The binder covers a largely hydrophobic surface on a DUF4157 domain-containing protein from Candidatus Jorgensenbacteria: a helical stretch rich in leucine and phenylalanine, bordered by strands and a few positively charged side chains.

Target sequence: MGSRNMKKIAFVLNLPWSLAGLFYSLLMLPRNIKTDKLQFVMVLRVRRLWINEVVLRRRVRGFTLGNTILLSDVADNNTYDHEIVHVRQFMKEPFIFPLFYCFEFIKHGYQNSKYEKEAYQRTNE

Starting 75-residue minibinder: SKLKEIKEEFKEIFDIMKKSGSPALSKIYTTSERLFNEVMEAVFGDDDDEDKEEKLEQLEEVLEFFKEVIEDVLN

Predicted starting complex, target first:
């Protein structure tokens, strides 16, 4: 990412998504809320990402929307490292990244998405 | 109260977003603010949980960071 001023601009452009993420986390009852001003992220820990788990019908450890990261009770450092990559992707293409993600997901699926491959550092995350 | 202060901070942020948008976007943001306030009351309203105040302080830090970055970009 470029200068801190460029990161501030990207952060502001992502605000609609980041606020949506914050609201989403409130629905799942956050246990802990931390702000990392250097990384431009808000990390909210919830007991379970139960909305995601109902929709996807599987265990979900982490979720990113804009500059907001949600982590479940079973998340670990690998989970956070995965989600912070998604924040960086959001910062590279501020505001519009969800459209690129959705096109990539529709075309290639989760496992073959270039955005998910970038977030995984090993073959099994 | 801390809850009232947080609602006011959210209103300030939503007001900034509404100034930059169309009338349709403004209505979406107004509806979003109302829903946010309802969820805040449901989650933090009459709960005597001691962790409530810590969570509200942590949430206030998030909103203050939002406002700080917005001010830096606009100024």
């Amino acid at each position: 990412m470029g200068s801190r001023n460029m990161k501030k601009i990207a952060f502001v452009l992502n605000l609609p998504w980041s606020l949506a993420g914050l609201f989403y986390s409130l629905l799942m009852l956050p246990r802990n809320i931390k702000t990392d001003k250097l990384q431009f992220v808000m990390v909210l820990r919830v007991r379970r990402l139960w909305i995601n788990e109902v929709v996807l019908r599987r265990r979900v450890r982490g979720f990113t929307l804009g500059n907001t990261i949600l982590l479940s009770d079973v998340a670990d450092n690998n989970t956070y490292d995965h989600e912070i990559v998604h924040v960086r992707q959001f910062m590279k293409e501020p505001f519009i990244f969800p459209l690129f993600y959705c096109f990539e997901f529709i075309k290639h699926g989760y496992q073959n998405s270039k955005y998910e491959k970038e977030a995984y550092q090993r073959t099994n995350e | 109260s801390k809850l009232k202060e947080i609602k006011e901070e959210f209103k300030e942020i939503f007001d900034i977003m509404k100034k930059s948008g169309s009338p349709a976007l403004s209505k979406i943001y107004t509806t979003s603010e109302r829903l946010f306030n309802e969820v805040m009351e449901a989650v933090f309203g009459d709960d005597d949980d001691e962790d409530k105040e810590e969570k509200l302080e942590q949430l206030e830090e998030v909103l203050e960071f939002f406002k700080e970055v917005i001010e830096d970009v606009l100024n």

All structures and outcomes are computed rather than measured, with changes in binding reflecting how a structure prediction model scores each variant's interface. Substitutions always refer to the binder.

## Trial 1

How does L59D+F66M affect the starting design? It is predicted to weaken binding greatly. In binder helix 3, Leu59 rests against target Leu22, and Phe66 against target Phe11, Leu15, Leu19 and Met42. The variant cannot be placed reliably. Burying a charge and losing an aromatic ring could each be responsible.

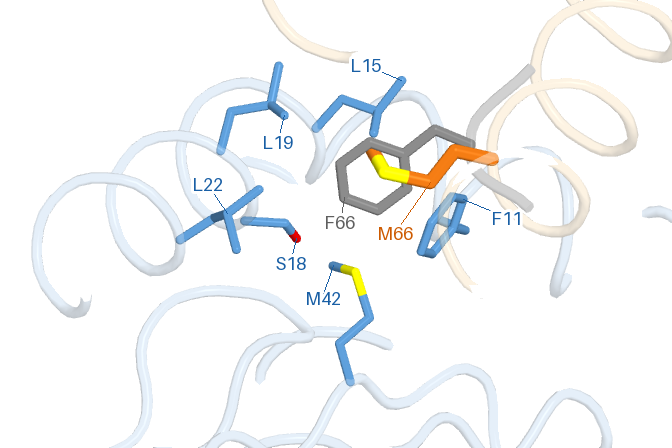
F66M near target Phe11, Leu15 and Leu19, with the old side chain gray, the new one orange and target residues blue. The close-ups each come from a single predicted structure, whose polar contacts are dashed; the text counts only contacts that most of the models share.

## Trial 2

What does L59P+D72L do? Predicted binding is sharply reduced, and no dependable complex emerges. Proline probably distorts helix 3 where it meets target Leu22, while leucine cannot keep the salt bridge from Asp72 to target Lys8.

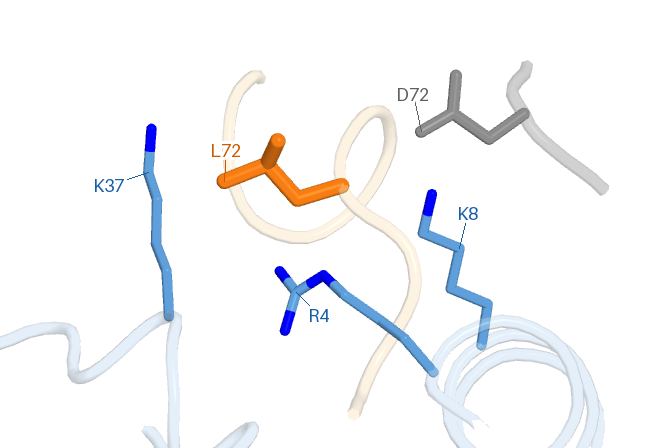
D72L near target Arg4, Lys8 and Lys37, with the variant laid onto the earlier pose.

## Trial 3

How does Q58L+E61Q fare? It is far inferior by the score. Binder Gln58 hydrogen-bonds to the backbone of target Ile33; leucine cannot, and meets target Pro30 and Leu44 instead. Position 61 goes from grazing target Thr35 to lying against Ile33. The binder shifts, perhaps because that hydrogen bond holds it in register.

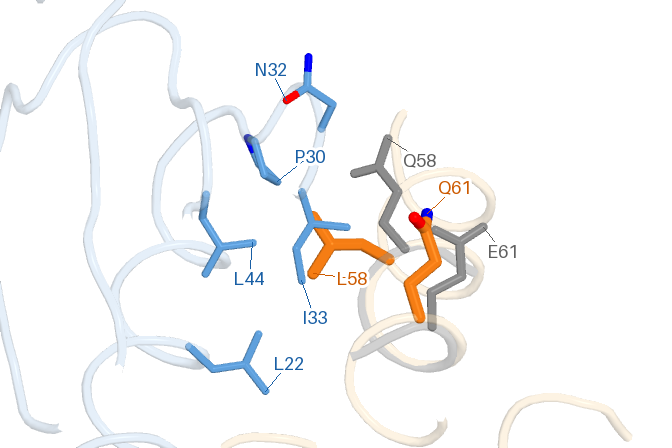
Q58L+E61Q near target Pro30, Ile33 and Leu44, with the old binder laid onto the new pose.

## Trial 4

What follows from Y29E+E61D? The pair is predicted to be deleterious. Helix 2 loses Tyr29's faint contact with target Pro16, while Asp61 only brushes target Thr35, as glutamate does. Helix 1 also loses contacts with target Pro16, Leu19 and Leu22. A charge near this nonpolar patch may be unfavorable, though the direct contacts explain little.

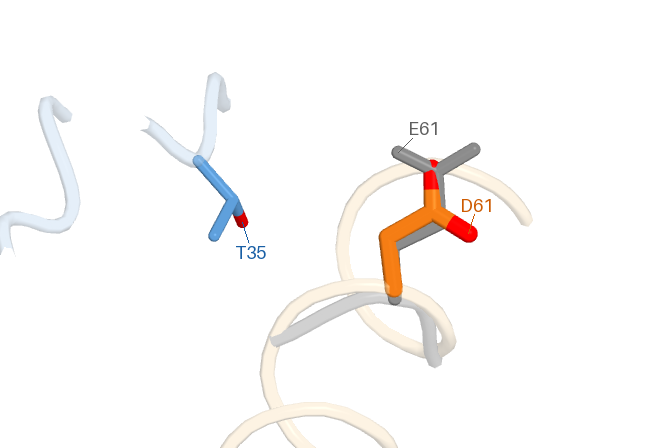
E61D beside target Thr35.

## Trial 5

What happens with Q58V+V69F? Predicted binding falls steeply. Binder Val58 touches target Pro30 and Ile33 but lacks the hydrogen bond. Farther along helix 3, Phe69 keeps target Phe11 and trades Lys8 for Lys37 and Phe40. Either the missing bond or the added bulk could be costly.

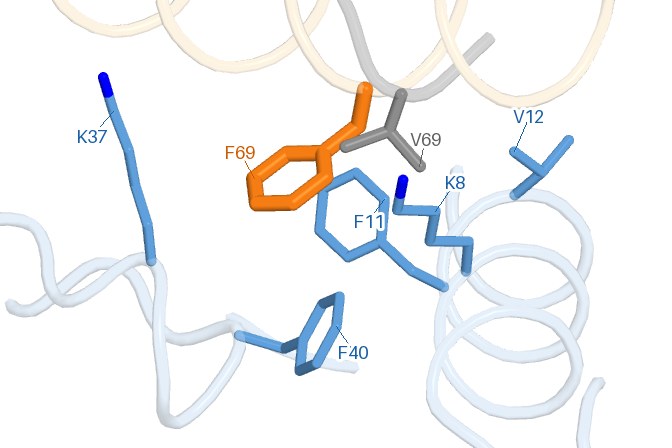
V69F among target Lys8, Phe11, Lys37 and Phe40.

## Trial 6

How does K55W+E61Y compare? It is predicted to strengthen binding. In helix 3, Lys55 lies against target Arg31, whereas tryptophan spreads across target Leu26, Pro30, Asn32 and Ile33. Tyr61 turns a glancing touch on target Thr35 into packing against Thr35 and Lys37. Both rings plausibly bury more surface, and removing a positive charge beside arginine may help. Both substitutions are carried forward in the best design so far.

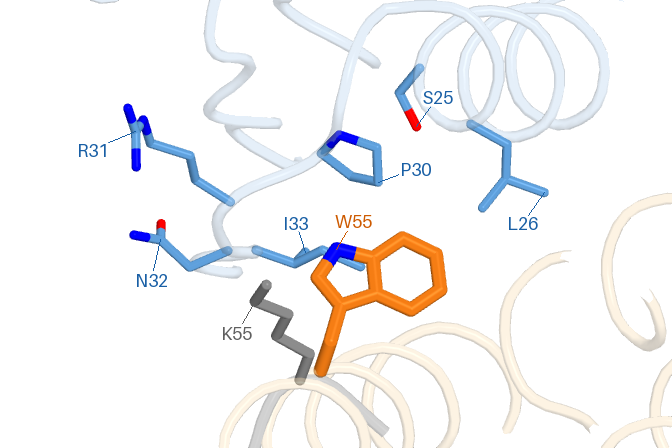
K55W near target Leu26, Pro30, Arg31 and Ile33.

## Trial 7

What does W55I+V69T do to this new design? Predicted binding is essentially unchanged, so neither is kept. Binder Ile55 retains target Pro30 and Ile33, giving up Leu26 and Asn32 for Arg31. Thr69, similar to valine in shape, still meets target Lys8 and Phe11. Position 55 apparently does not require a large ring.

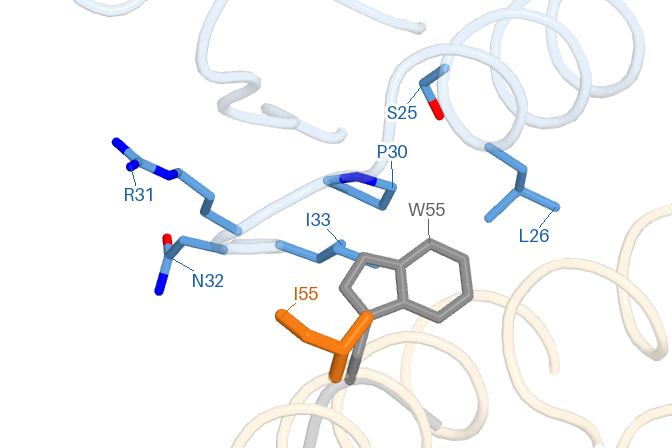
W55I near target Pro30, Arg31 and Ile33.

## Trial 8

What is the effect of M40I+F65N? It is predicted to be strongly deleterious, and the binder's placement becomes uncertain. Met40 in helix 2 touches target Leu26, while Phe65 in helix 3 nestles among target Phe11, Thr35, Lys37, Phe40 and Met42. Small, polar asparagine probably fills that site poorly, although M40I may contribute.

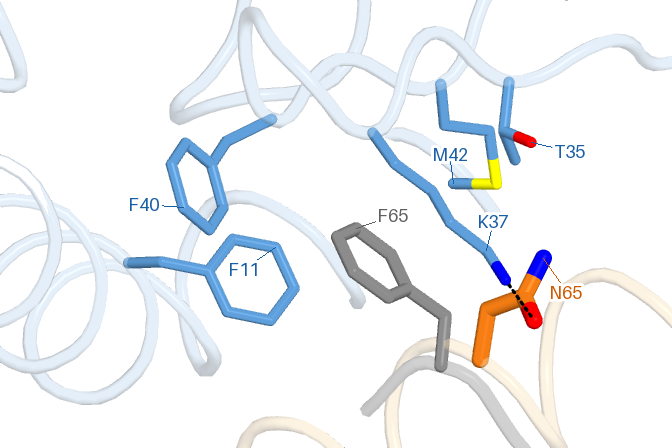
F65N among target Phe11, Phe40 and Met42.

## Trial 9

Where does F65L+V69L lead? It is predicted to weaken binding markedly, leaving no trustworthy pose. Both original side chains touch target Phe11, and both replacements remain hydrophobic. Shape therefore seems to matter: leucine may underfill the site at 65, crowd the one at 69, or both.

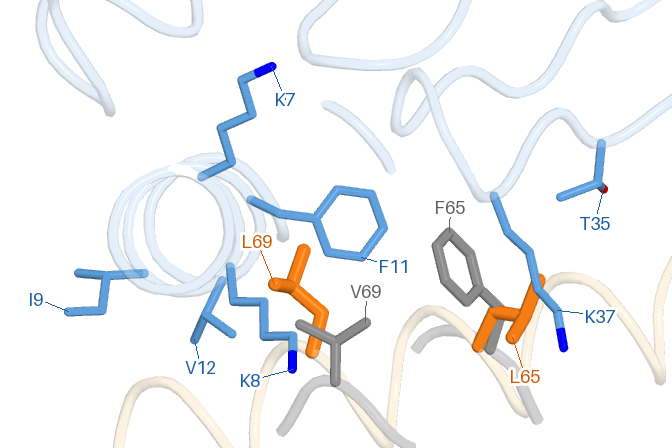
F65L+V69L near target Lys8, Phe11 and Lys37, with the variant laid onto the earlier pose.

## Trial 10

How does S22G+T30D fare? It is predicted to be neutral and is not kept. Binder position 22, in a loop, and position 30, in helix 2, make no lasting target contact before or after, which probably explains their tolerance.

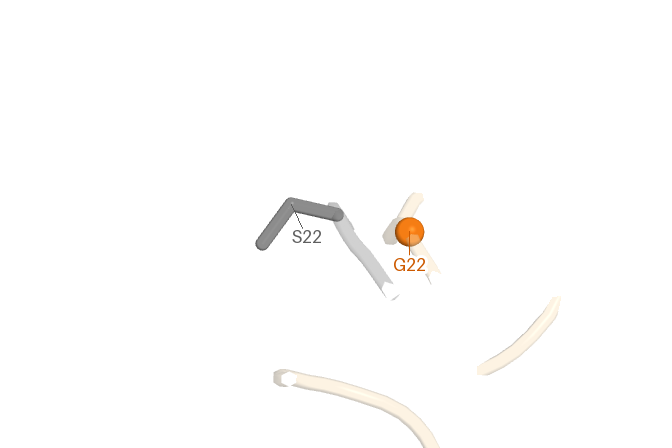
S22G, with no target residue close enough to draw.

## Trial 11

What comes of E54K+V69T? The score is about level, and the best design so far stays. Position 54 in helix 3 has no stable target partner with either charge. Binder Thr69 keeps target Lys8 and Phe11 and adds Val12, without evident benefit.

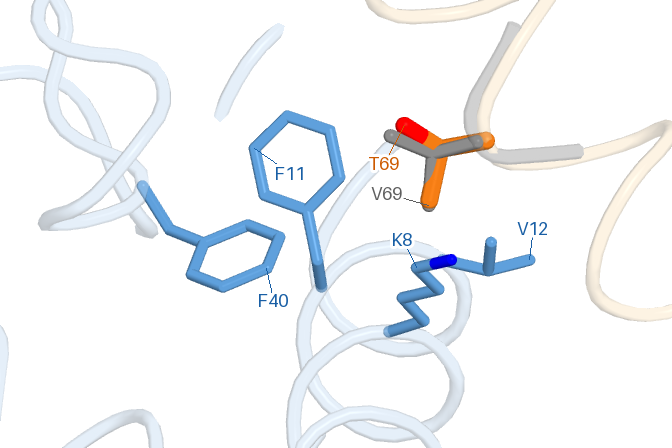
V69T beside target Lys8, Phe11 and Val12.

## Trial 12

What does F14M+D72K change? Predicted binding is greatly reduced, with no reliable arrangement of the complex. Phe14 in helix 1 leans on target Leu19, and Asp72 pairs with target Lys8. Lysine would turn that attraction into repulsion, and losing the ring at 14 may add to the cost.

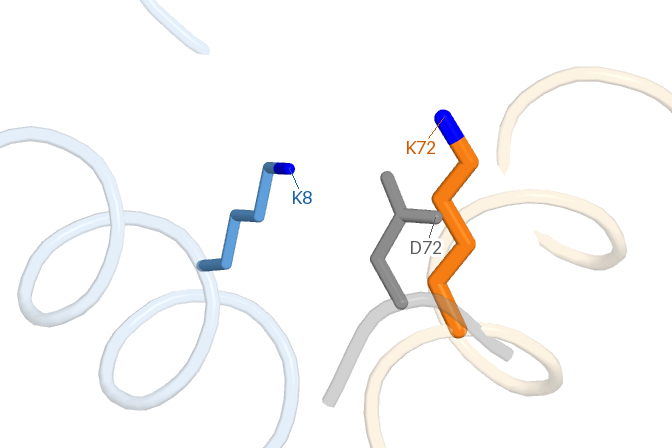
D72K beside target Lys8.

## Trial 13

How does Y61E+F65R compare? It is much inferior by the score and cannot be positioned with confidence. Glutamate removes the ring covering target Thr35 and Lys37, while arginine brings a charge to the site lined by target Phe11, Phe40 and Met42, where shedding water is probably expensive.

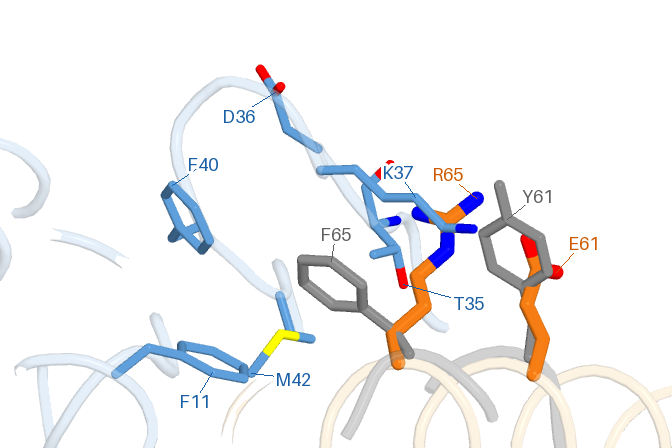
Y61E+F65R near target Phe11, Thr35, Lys37 and Phe40, with the variant laid onto the earlier pose.

## Trial 14

What results from Q58K+Y61S? It is predicted to weaken binding severely. Binder Lys58 hydrogen-bonds to target Asn32 instead of the Ile33 backbone, and Ser61 loses hold of target Thr35 and Lys37. The salt bridge from binder Glu68 to Lys37 also disappears. The new hydrogen bond apparently cannot offset these losses.

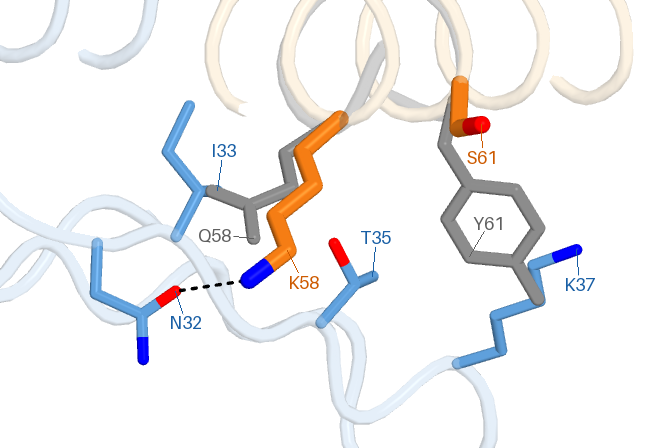
Q58K+Y61S near target Asn32, Ile33, Thr35 and Lys37.

## Trial 15

What happens with S32L+W55I? Predicted binding is improved, and both are carried forward. Ser32 in helix 2 has no persistent target contact, but leucine reaches target Pro16, Leu19 and Phe23. Ile55 keeps target Pro30, Asn32 and Ile33 while exchanging Leu26 for Arg31. Since W55I belongs to a neutral pair in trial 7, the new hydrophobic packing at 32 is the likelier cause, though S32L is not tested alone.

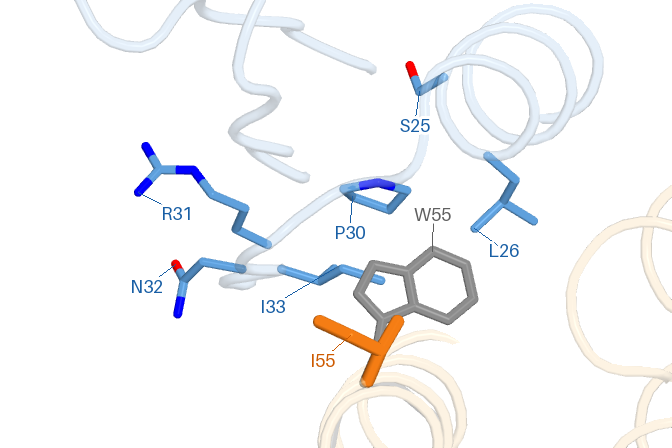
W55I near target Pro30, Arg31, Asn32 and Ile33.

## Trial 16

How does E54K+V69T behave in this updated design? It is again predicted to be neutral and is left out. Binder position 54 still has no regular target contact, and Thr69 occupies valine's place against target Lys8 and Phe11.

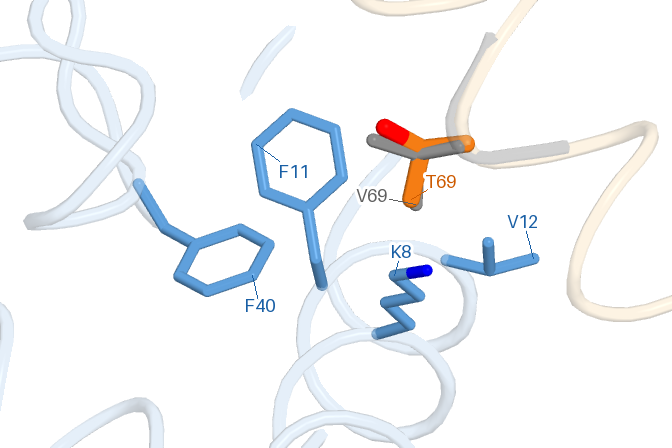
V69T beside target Lys8, Phe11 and Val12.

## What the target wants

The best design overall comes from trial 15 and carries S32L+K55I+E61Y relative to the start. It is far superior to the starting design by the score, and its interface is predicted with confidence.

Final sequence: SKLKEIKEEFKEIFDIMKKSGSPALSKIYTTLERLFNEVMEAVFGDDDDEDKEEILEQLEYVLEFFKEVIEDVLN

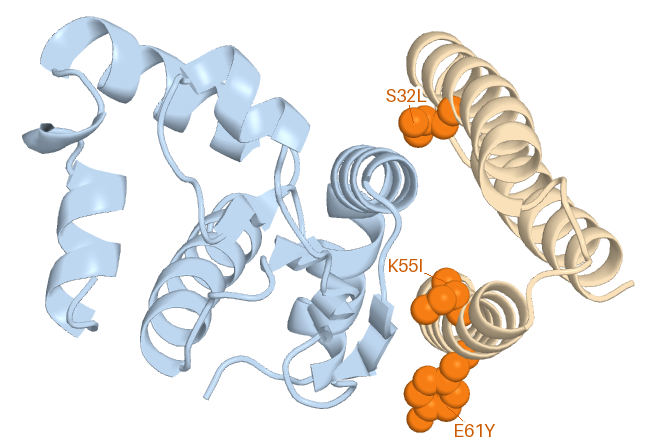
The final complex, with the target pale blue, the binder pale orange and side chains that differ from the start as orange spheres.

The predictions favor broad hydrophobic coverage. Binder helix 3 supplies Phe65 and Phe66 around target Phe11 and Met42, and Leu59 against target Leu22. Helix 2 gathers Leu32, Leu35 and Phe36 around target Phe23. Isoleucine or tryptophan suits binder position 55, tyrosine suits 61, and compact valine or threonine suits 69.

At the edges, the favored designs keep binder Gln58 bonded to the target Ile33 backbone, and acidic Glu68 and Asp72 paired with target Lys37 and Lys8, respectively.

Because substitutions come in pairs, individual roles remain inferences. With that caution, the predictions argue against charge or proline at binder position 59, replacing Gln58 or the rings at 65 and 66, enlarging 69, and removing the acid at 72.